Side-chain changes in an antibody Fv against a death-on-curing family toxin

The target is a death-on-curing family toxin from a type II toxin-antitoxin system of Eubacteriales, possibly one domain of the full protein. The site is a mostly helical surface toward its C-terminal end, mixing charged, polar and hydrophobic side chains.

Target sequence: MINLTLEEVLLLHEKLLNITDGLAGTRDLGLLESALYGVLQGFGNEEAYPTPEQRAARLAFSITQNHPFLDGNKRTAMLVMLMTLRLNQVQIRYSQQELIRLGFSVADGSLGYEGILNWINHHKLQGSDG

Starting Fv: VH: EVQLVESGGGLIQPGGSLRLSCAASGLTISDGDMSWVRQAPGKGLEWVSVILSYGSTHYADSVKGRFTISRDNSKNTLYLQMNSLRAEDTAVYYCARLEGDDDSWGQGTLVTVSS VL: DIQMTQSPSSLSASVGDRVTITCQASQDNDNNLNWYQQKPGKAPKLLIYDTNNLQTGVPSRFSGSGSGTDFTFTISSLQPEDIATYYCQQGGPDSDTFGQGTRLEIK

Predicted starting complex, target first:
């Protein structure tokens, strides 16, 4: 399982904000660390989030809810989710419009971790699932 | 191949109700967002409603409170319940998957609201 | 709801001409703007998605550009089969707004 590091997430956030003219920077670095290390939780040999889909969904939820950045928390959360899936060979298909709607639904609280996980699983490529 | 087939259109009096259906094959309607788009005769396209893959719904202001989008995943079918119909609702109604690199549209069903 | 202003409402051009259609949105929505072609009696067909991505099977003479609220659709060399009405469409968190359309004719 390939996981994004703290430094990689910070870099993704900075690149995202430079493109969109937002304010880069962290509001609380500890909240970002909590989100990233939270996907590694487990008891003994049992991981809480053992699949890339589960980790990606948990990261999207936690970064959005923990609000660790000054700006771009929703968009960074979505980018981290997509990169986690890609790094672990999970192919999904979605429109930019669907991704925008997903990000807003997570940010306004109407969609939680389980909803994000279901969204990922429903957007896997049909040919790859085959 | 993807096919979307609308049905349930027809002639109705103002204030009446109709339910449109859209049967899908070649795609699973719950795997993405599904939309209704309408086109009045000789006029442009007007978005009506969307149901998101996770069940949330949104409506154009012109139909909010009168129309309800829904789906039956076991039948792979999208619905539009239209209540309190008005003359300005007269249009061809399209069922669509508005995905970036693979849009799918039905051929439409005509709804005519006339006294 | 997002408001879309598409210009011009109709356009007449000769085969081989460069054709340009513009679309202005009332809100910036992350370049989530698409271009559709509709021929009489047919359902709309997606040509360009997310501002500048050409749909599979669409000829390379079609292109899109723009950012923010201002977008442009271009046919580099007009062909007879390009007679249609063209629509821009922008998605938002809670809507999928279309422009009013541009009717394209050949002289």
């Amino acid at each position: 399982m390939i996981n994004l590091t703290l430094e990689e997430v910070l870099l993704l956030h900075e690149k995202l904000l430079n493109i969109t003219d937002g304010l880069a920077g962290t509001r609380d670095l500890g909240l970002l660390e909590s989100a990233l290390y939270g996907v590694l939780q487990g008891f003994g040999n049992e991981e809480a989030y053992p699949t890339p889909e589960q980790r990606a969904a948990r990261l999207a939820f936690s970064i959005t809810q923990n609000h660790p950045f000054l700006d771009g928390n929703k968009r960074t959360a979505m980018l981290v989710m997509l990169m986690t899936l890609r790094l672990n060979q999970v192919q999904i298909r979605y429109s930019q419009q669907e991704l925008i709607r997903l990000g807003f639904s997570v940010a306004d609280g109407s969609l939680g971790y389980e909803g994000i996980l279901n969204w990922i699983n429903h957007h896997k490529l049909q040919g790859s699932d085959g | 191949e993807v096919q979307l087939v609308e049905s349930g259109g027809g002639l109705i009096q103002p204030g009446g109700s109709l339910r449109l259906s859209c049967a899908a094959s070649g795609l699973t309607i719950s795997d993405g967002d599904m939309s209704w788009v309408r086109q009045a005769p000789g006029k442009g396209l007007e978005w009506v409603s969307v149901i998101l893959s996770y069940g949330s719904t949104h409506y154009a202001d012109s139909v909010k409170g009168r129309f309800t989008i829904s789906r039956d995943n076991s039948k792979n079918t999208l619905y539009l319940q239209m209540n309190s119909l008005r003359a300005e609702d007269t249009a061809v109604y399209y069922c669509a998957r508005l995905e970036g690199d693979d849009d799918s549209w039905g051929q439409g069903t005509l709804v005519t609201v006339s006294s | 709801d997002i408001q879309m202003t598409q210009s011009p409402s109709s356009l007449s051009a000769s085969v081989g001409d460069r054709v340009t259609i513009t679309c202005q949105a009332s809100q910036d929505n992350d370049n989530n703007l698409n271009w559709y072609q509709q021929k009489p009696g047919k359902a709309p067909k997606l040509l360009i998605y997310d501002t500048n991505n050409l749909q599979t099977g669409v000829p390379s003479r079609f292109s899109g550009s723009g950012s923010g609220t201002d977008f442009t659709f271009t046919i580099s060399s007009l062909q007879p089969e390009d007679i249609a009405t063209y629509y821009c469409q922008q998605g938002g968190p809670d809507s999928d707004t279309f422009g009013q359309g541009t009717r394209l004719e050949i002289k």

All structures and outcomes here are predictions, with no measured affinities behind them. Numbering runs sequentially along each chain, rather than by an antibody scheme. Antibody residues are marked heavy or light, and unmarked residues belong to the target.

At the start, R101 forms salt bridges with heavy D33 and light D96 and rests against heavy V50 and L52. Heavy Y54 lies across S105, L111 and W119, while CDR-H3 offers acidic side chains near R93 and E98. This design is the current lead until a mutant beats it.

The first mutant combines heavy L52→F and D102→F with light G91→L and G92→S. Heavy L52 packs against R101, heavy D102 pairs with R93, light G91 grazes Q97, and the light G92 backbone hydrogen-bonds to R101. Predicted affinity is lower. No reliable pose emerges, so crowding around R101 and loss of the salt bridge are only possible explanations.

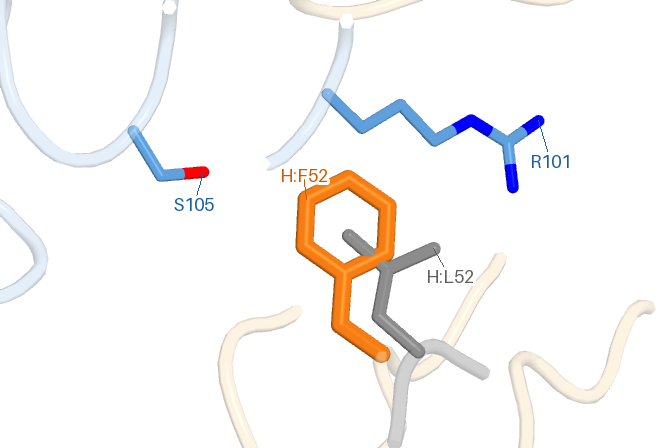
Heavy L52→F near R101 and S105, with the old side chain gray, the new one orange and target residues blue. Throughout, dashed lines are the polar contacts of just the one model drawn; the discussion ignores those that don't recur across predictions.

Next is heavy G100→Y, in CDR-H3, where the glycine only brushes S95. The modelled interface improves greatly. The tyrosine packs against R93, S95 and E98 and hydrogen-bonds to E98, while neighboring heavy E99 gains contact with Q97. The ring probably covers surface that glycine leaves bare, outweighing a lost light G92 bond to R101. This becomes the current lead.

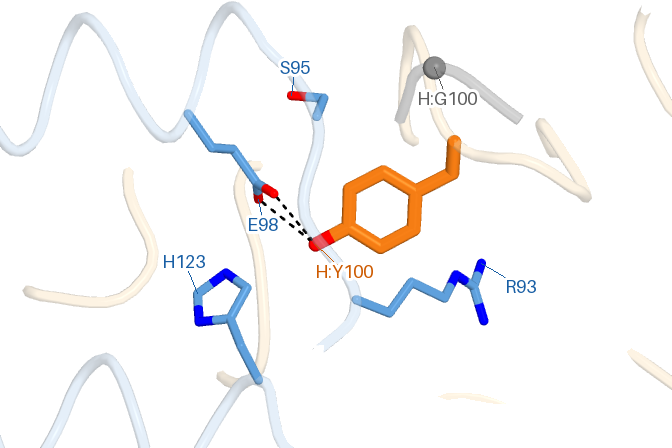
Heavy G100→Y with R93, S95, E98 and H123.

Heavy D101→Y changes the adjacent residue, which by now makes only marginal contact with R93. Predicted affinity is higher, and the mutation is kept. The new ring lies against R93, Y94 and E98 and hydrogen-bonds to E98. Replacing a poorly engaged negative charge with a hydrogen-bond donor plausibly suits a patch containing a glutamate.

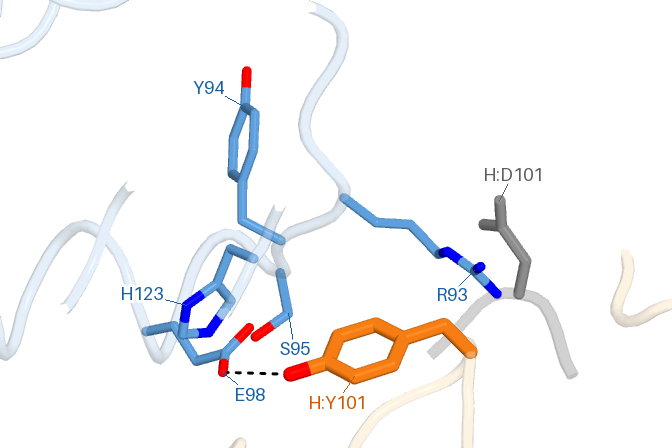
Heavy D101→Y with R93, Y94, S95, E98 and H123.

The following mutant carries heavy D31→H, S56→N and H58→Y, plus light N32→T. Heavy D31 now sits at the fringe of H122 and H123, heavy S56 skims S110, and heavy H58 has no steady partner. Light N32 packs against Q96 and I100 and hydrogen-bonds to Q97. The modelled interface improves, and all four enter the current lead.

Heavy H31 packs and hydrogen-bonds with H122, heavy N56 bonds to S105 and S110, and heavy Y58 just reaches F104 and S105. Light T32 rests on Q96 and Q97, and heavy Y101 picks up a bond to H123. The added polar contacts may explain the gain, though no single mutation can be credited.

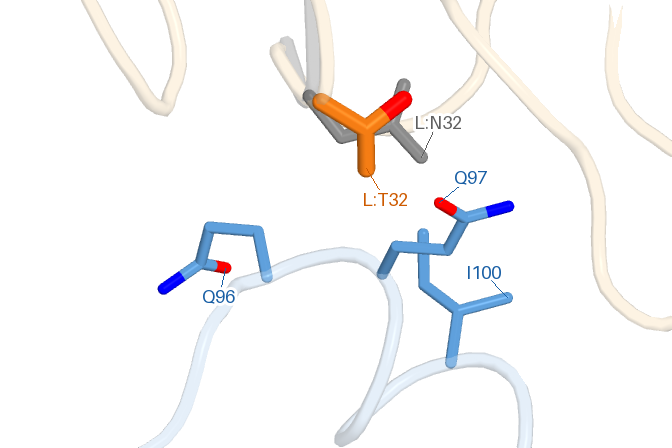
Light N32→T beside Q96, Q97 and I100.

Heavy V50→N and Y54→E are then combined with light G91→N and P93→Q. Heavy V50 packs against R101. Heavy Y54 covers L102, S105, L111 and W119 and hydrogen-bonds to S105 and the R101 backbone. Light G91 grazes Q97, and light P93 lies on I100 and F104. Predicted affinity is much lower, and the complex cannot be placed with confidence. Putting polar or charged groups where nonpolar surfaces meet is a likely cause, but the individual effects are unresolved.

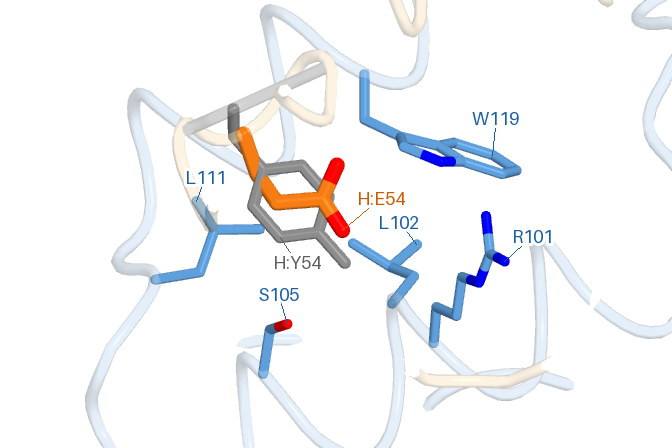
Heavy Y54→E among R101, L102, S105, L111 and W119.

Heavy Y101→S replaces the ring that packs against R93 and E98 and hydrogen-bonds to E98 and H123. The modelled interface deteriorates sharply. Serine retains only the R93 contact, and the bonds from heavy N56 to S105 and heavy E99 to S95 also disappear. A hydroxyl on so short a side chain apparently cannot reach the tyrosine's partners.

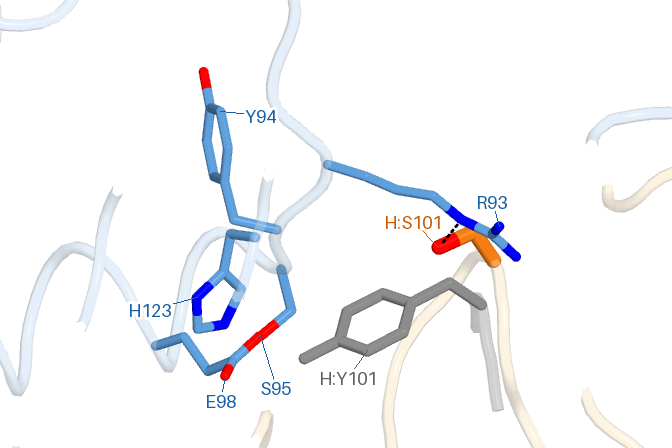
Heavy Y101→S with R93, Y94, S95, E98 and H123.

Heavy Y100→M alters the other CDR-H3 tyrosine, which in the current lead rests on Y94 and S95. The result is a much lower predicted affinity. Methionine keeps S95 but loses Y94, and hydrogen bonds to H122, H123 and S105 vanish elsewhere. The rigid ring may help seat the whole Fv in a way a flexible chain does not.

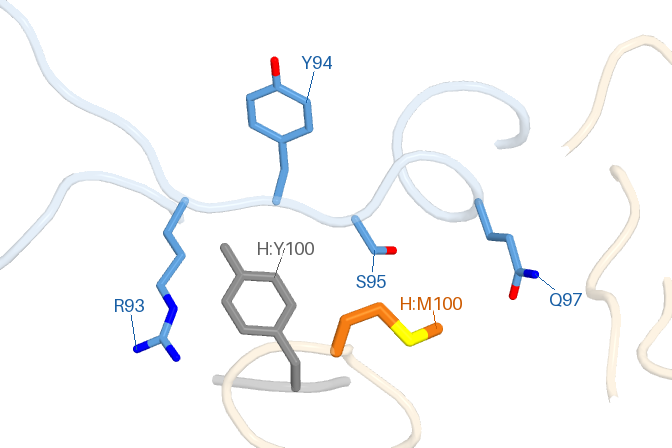
Heavy Y100→M near R93, Y94, S95 and Q97.

Light T32→N restores the original residue where threonine packs against Q96 and Q97. Predicted affinity is essentially unchanged, and the current lead keeps threonine. Asparagine holds the same packing and adds a bond to Q97, while heavy H31 loses its bond to H122. Either residue seems acceptable, suggesting that the earlier four-mutation gain comes mainly from the heavy chain.

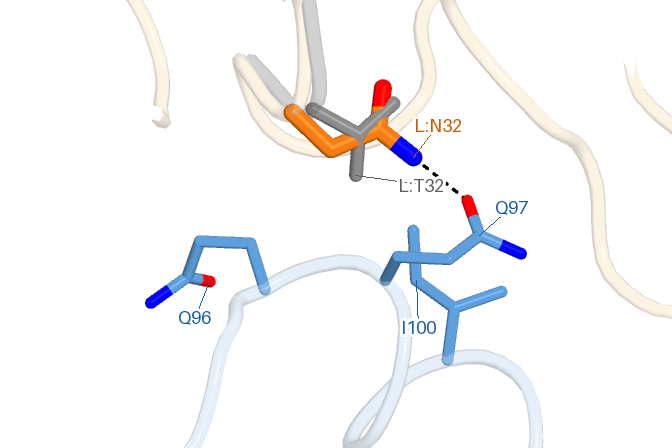
Light T32→N beside Q96, Q97 and I100.

Light P93→Y changes the CDR-L3 proline lying against I100 and F104. The modelled interface is about as good as before, so proline stays. Tyrosine keeps F104 and hydrogen-bonds to D108 and, through its backbone, to R101, but gives up I100. These changes may simply cancel.

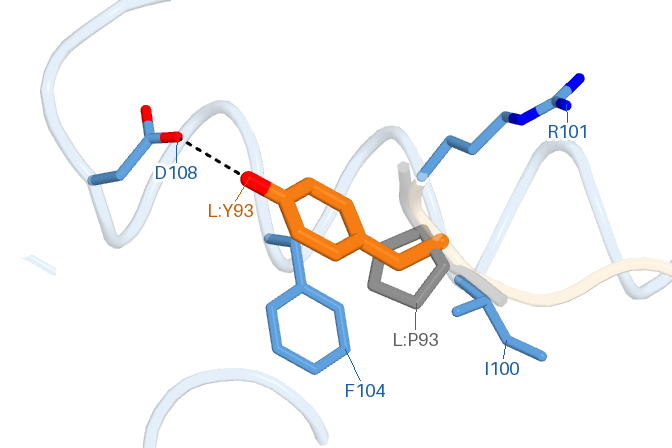
Light P93→Y with I100, R101, F104 and D108.

Another mutant joins heavy Y100→W and Y101→M with light T32→Q and D50→L. The heavy-chain tyrosines together contact R93, Y94, S95, E98 and H123. Light T32 touches Q96 and Q97, and light D50 packs against S95 and Q96 and bonds to the Q96 backbone. Predicted affinity falls a long way, with no trustworthy pose to inspect. Methionine and leucine cannot reproduce the hydrogen bonds they replace, which may contribute. Tryptophan cannot be judged separately.

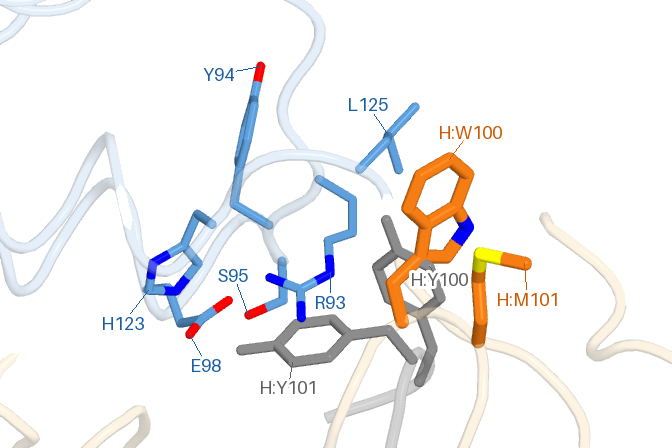
Heavy Y101→M and Y100→W laid onto the earlier design's pose, with R93, Y94, S95, E98, H123 and L125.

Heavy H31→D, Y54→H, N56→T and Y100→G come next. The outgoing residues contact, respectively, H122, the patch around L111 and W119, S105 and S110, and Y94 and S95. The modelled interface deteriorates. Heavy D31 touches H122 without a hydrogen bond. Heavy H54 bonds to S105 and S110 and keeps L111, but misses R101, L102 and W119. Heavy T56 and G100 hardly reach the target. Thinner coverage probably explains the loss, though the contacts do not show why it is milder than with heavy Y100→M alone.

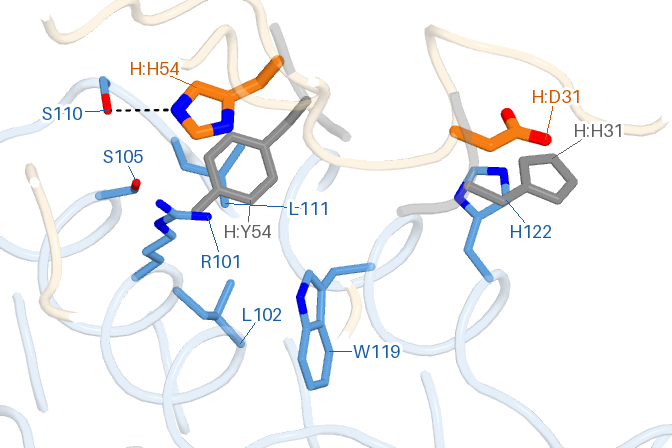
Heavy Y54→H and H31→D with R101, L102, S105, S110, L111, W119 and H122.

Heavy Y101→L again replaces the tyrosine spanning R93, E98 and H123. Predicted affinity is far lower. Leucine touches only R93, and new light-chain backbone bonds to Q97 and R101 do not compensate. Taken with serine, this suggests the position needs the ring's reach and its hydroxyl together.

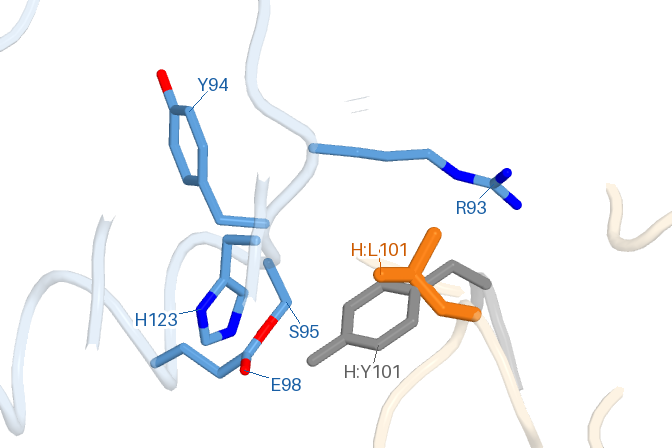
Heavy Y101→L with R93, Y94, S95, E98 and H123.

Heavy E99→D and Y100→N are tried with light G91→L and G92→S. Heavy E99 bonds to S95 and packs against E98 despite their like charges, and heavy Y100 covers Y94 and S95. Light G91 brushes Q97, to which the light G92 backbone bonds. The modelled interface deteriorates severely. Heavy D99 keeps the repulsion without the useful contacts, heavy N100 scarcely meets S95, and heavy Y101 loses its H123 bond. Light L91 packs against Q97 and light S92 adds a backbone bond to R101, but a loosened CDR-H3 probably outweighs both.

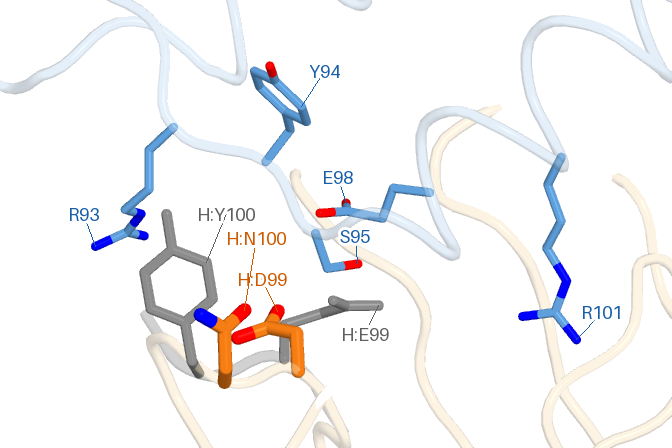
Heavy E99→D and Y100→N near R93, Y94, S95, E98 and R101.

A further mutant has heavy Y54→H, Y100→G and Y101→E, with light D30→S. The tyrosines cover the L111 and W119 patch and the stretch from R93 to E98, while light D30 pairs with R75 and touches I100. Predicted affinity drops steeply. Heavy H54 retains just S105 and L111, and heavy G100 and light S30 make little contact. Heavy E101 and D102 both form salt bridges with R93, which apparently cannot make up for the lost packing and hydrogen bonds.

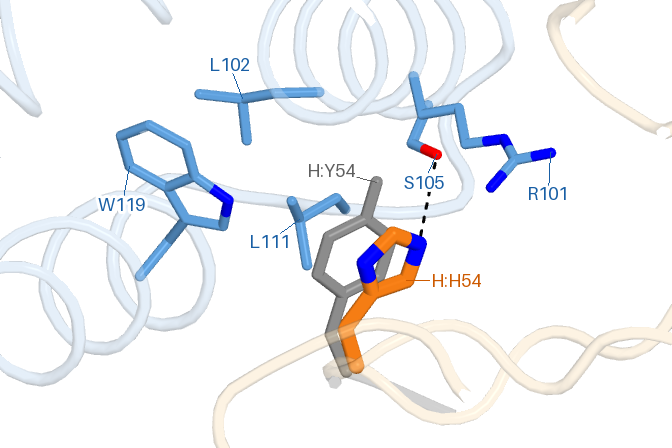
Heavy Y54→H among R101, L102, S105, L111 and W119.

The best design overall carries heavy D31→H, S56→N, H58→Y, G100→Y and D101→Y, plus light N32→T. Its interface is confidently modelled, and its predicted affinity is much higher than at the start.

Final Fv: VH: EVQLVESGGGLIQPGGSLRLSCAASGLTISHGDMSWVRQAPGKGLEWVSVILSYGNTYYADSVKGRFTISRDNSKNTLYLQMNSLRAEDTAVYYCARLEYYDDSWGQGTLVTVSS VL: DIQMTQSPSSLSASVGDRVTITCQASQDNDNTLNWYQQKPGKAPKLLIYDTNNLQTGVPSRFSGSGSGTDFTFTISSLQPEDIATYYCQQGGPDSDTFGQGTRLEIK

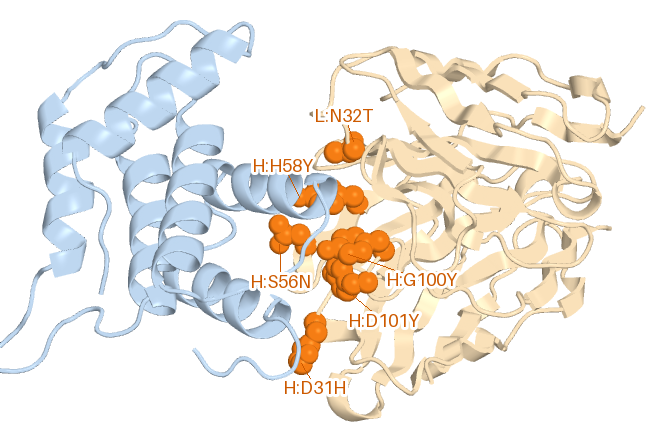
The final complex, with the target pale blue, the Fv pale orange and side chains that differ from the start as orange spheres.

Against this target, the predictions most clearly favor tyrosines at heavy 100 and 101, one covering Y94 and S95, the other packing against R93 and bonding to E98 and H123. They also favor keeping heavy Y54 over the L102, L111 and W119 patch, with hydrogen-bonding residues at heavy 31 and 56, although that evidence comes from combined mutations. R101 stays held by the charges of heavy D33 and light D96 and the nonpolar heavy V50 and L52. Light 32 accepts threonine or asparagine, and light 93 proline or tyrosine. What the predictions discourage is replacing the CDR-H3 tyrosines with small or aliphatic side chains, or giving up broad ring contacts for extra salt bridges to R93.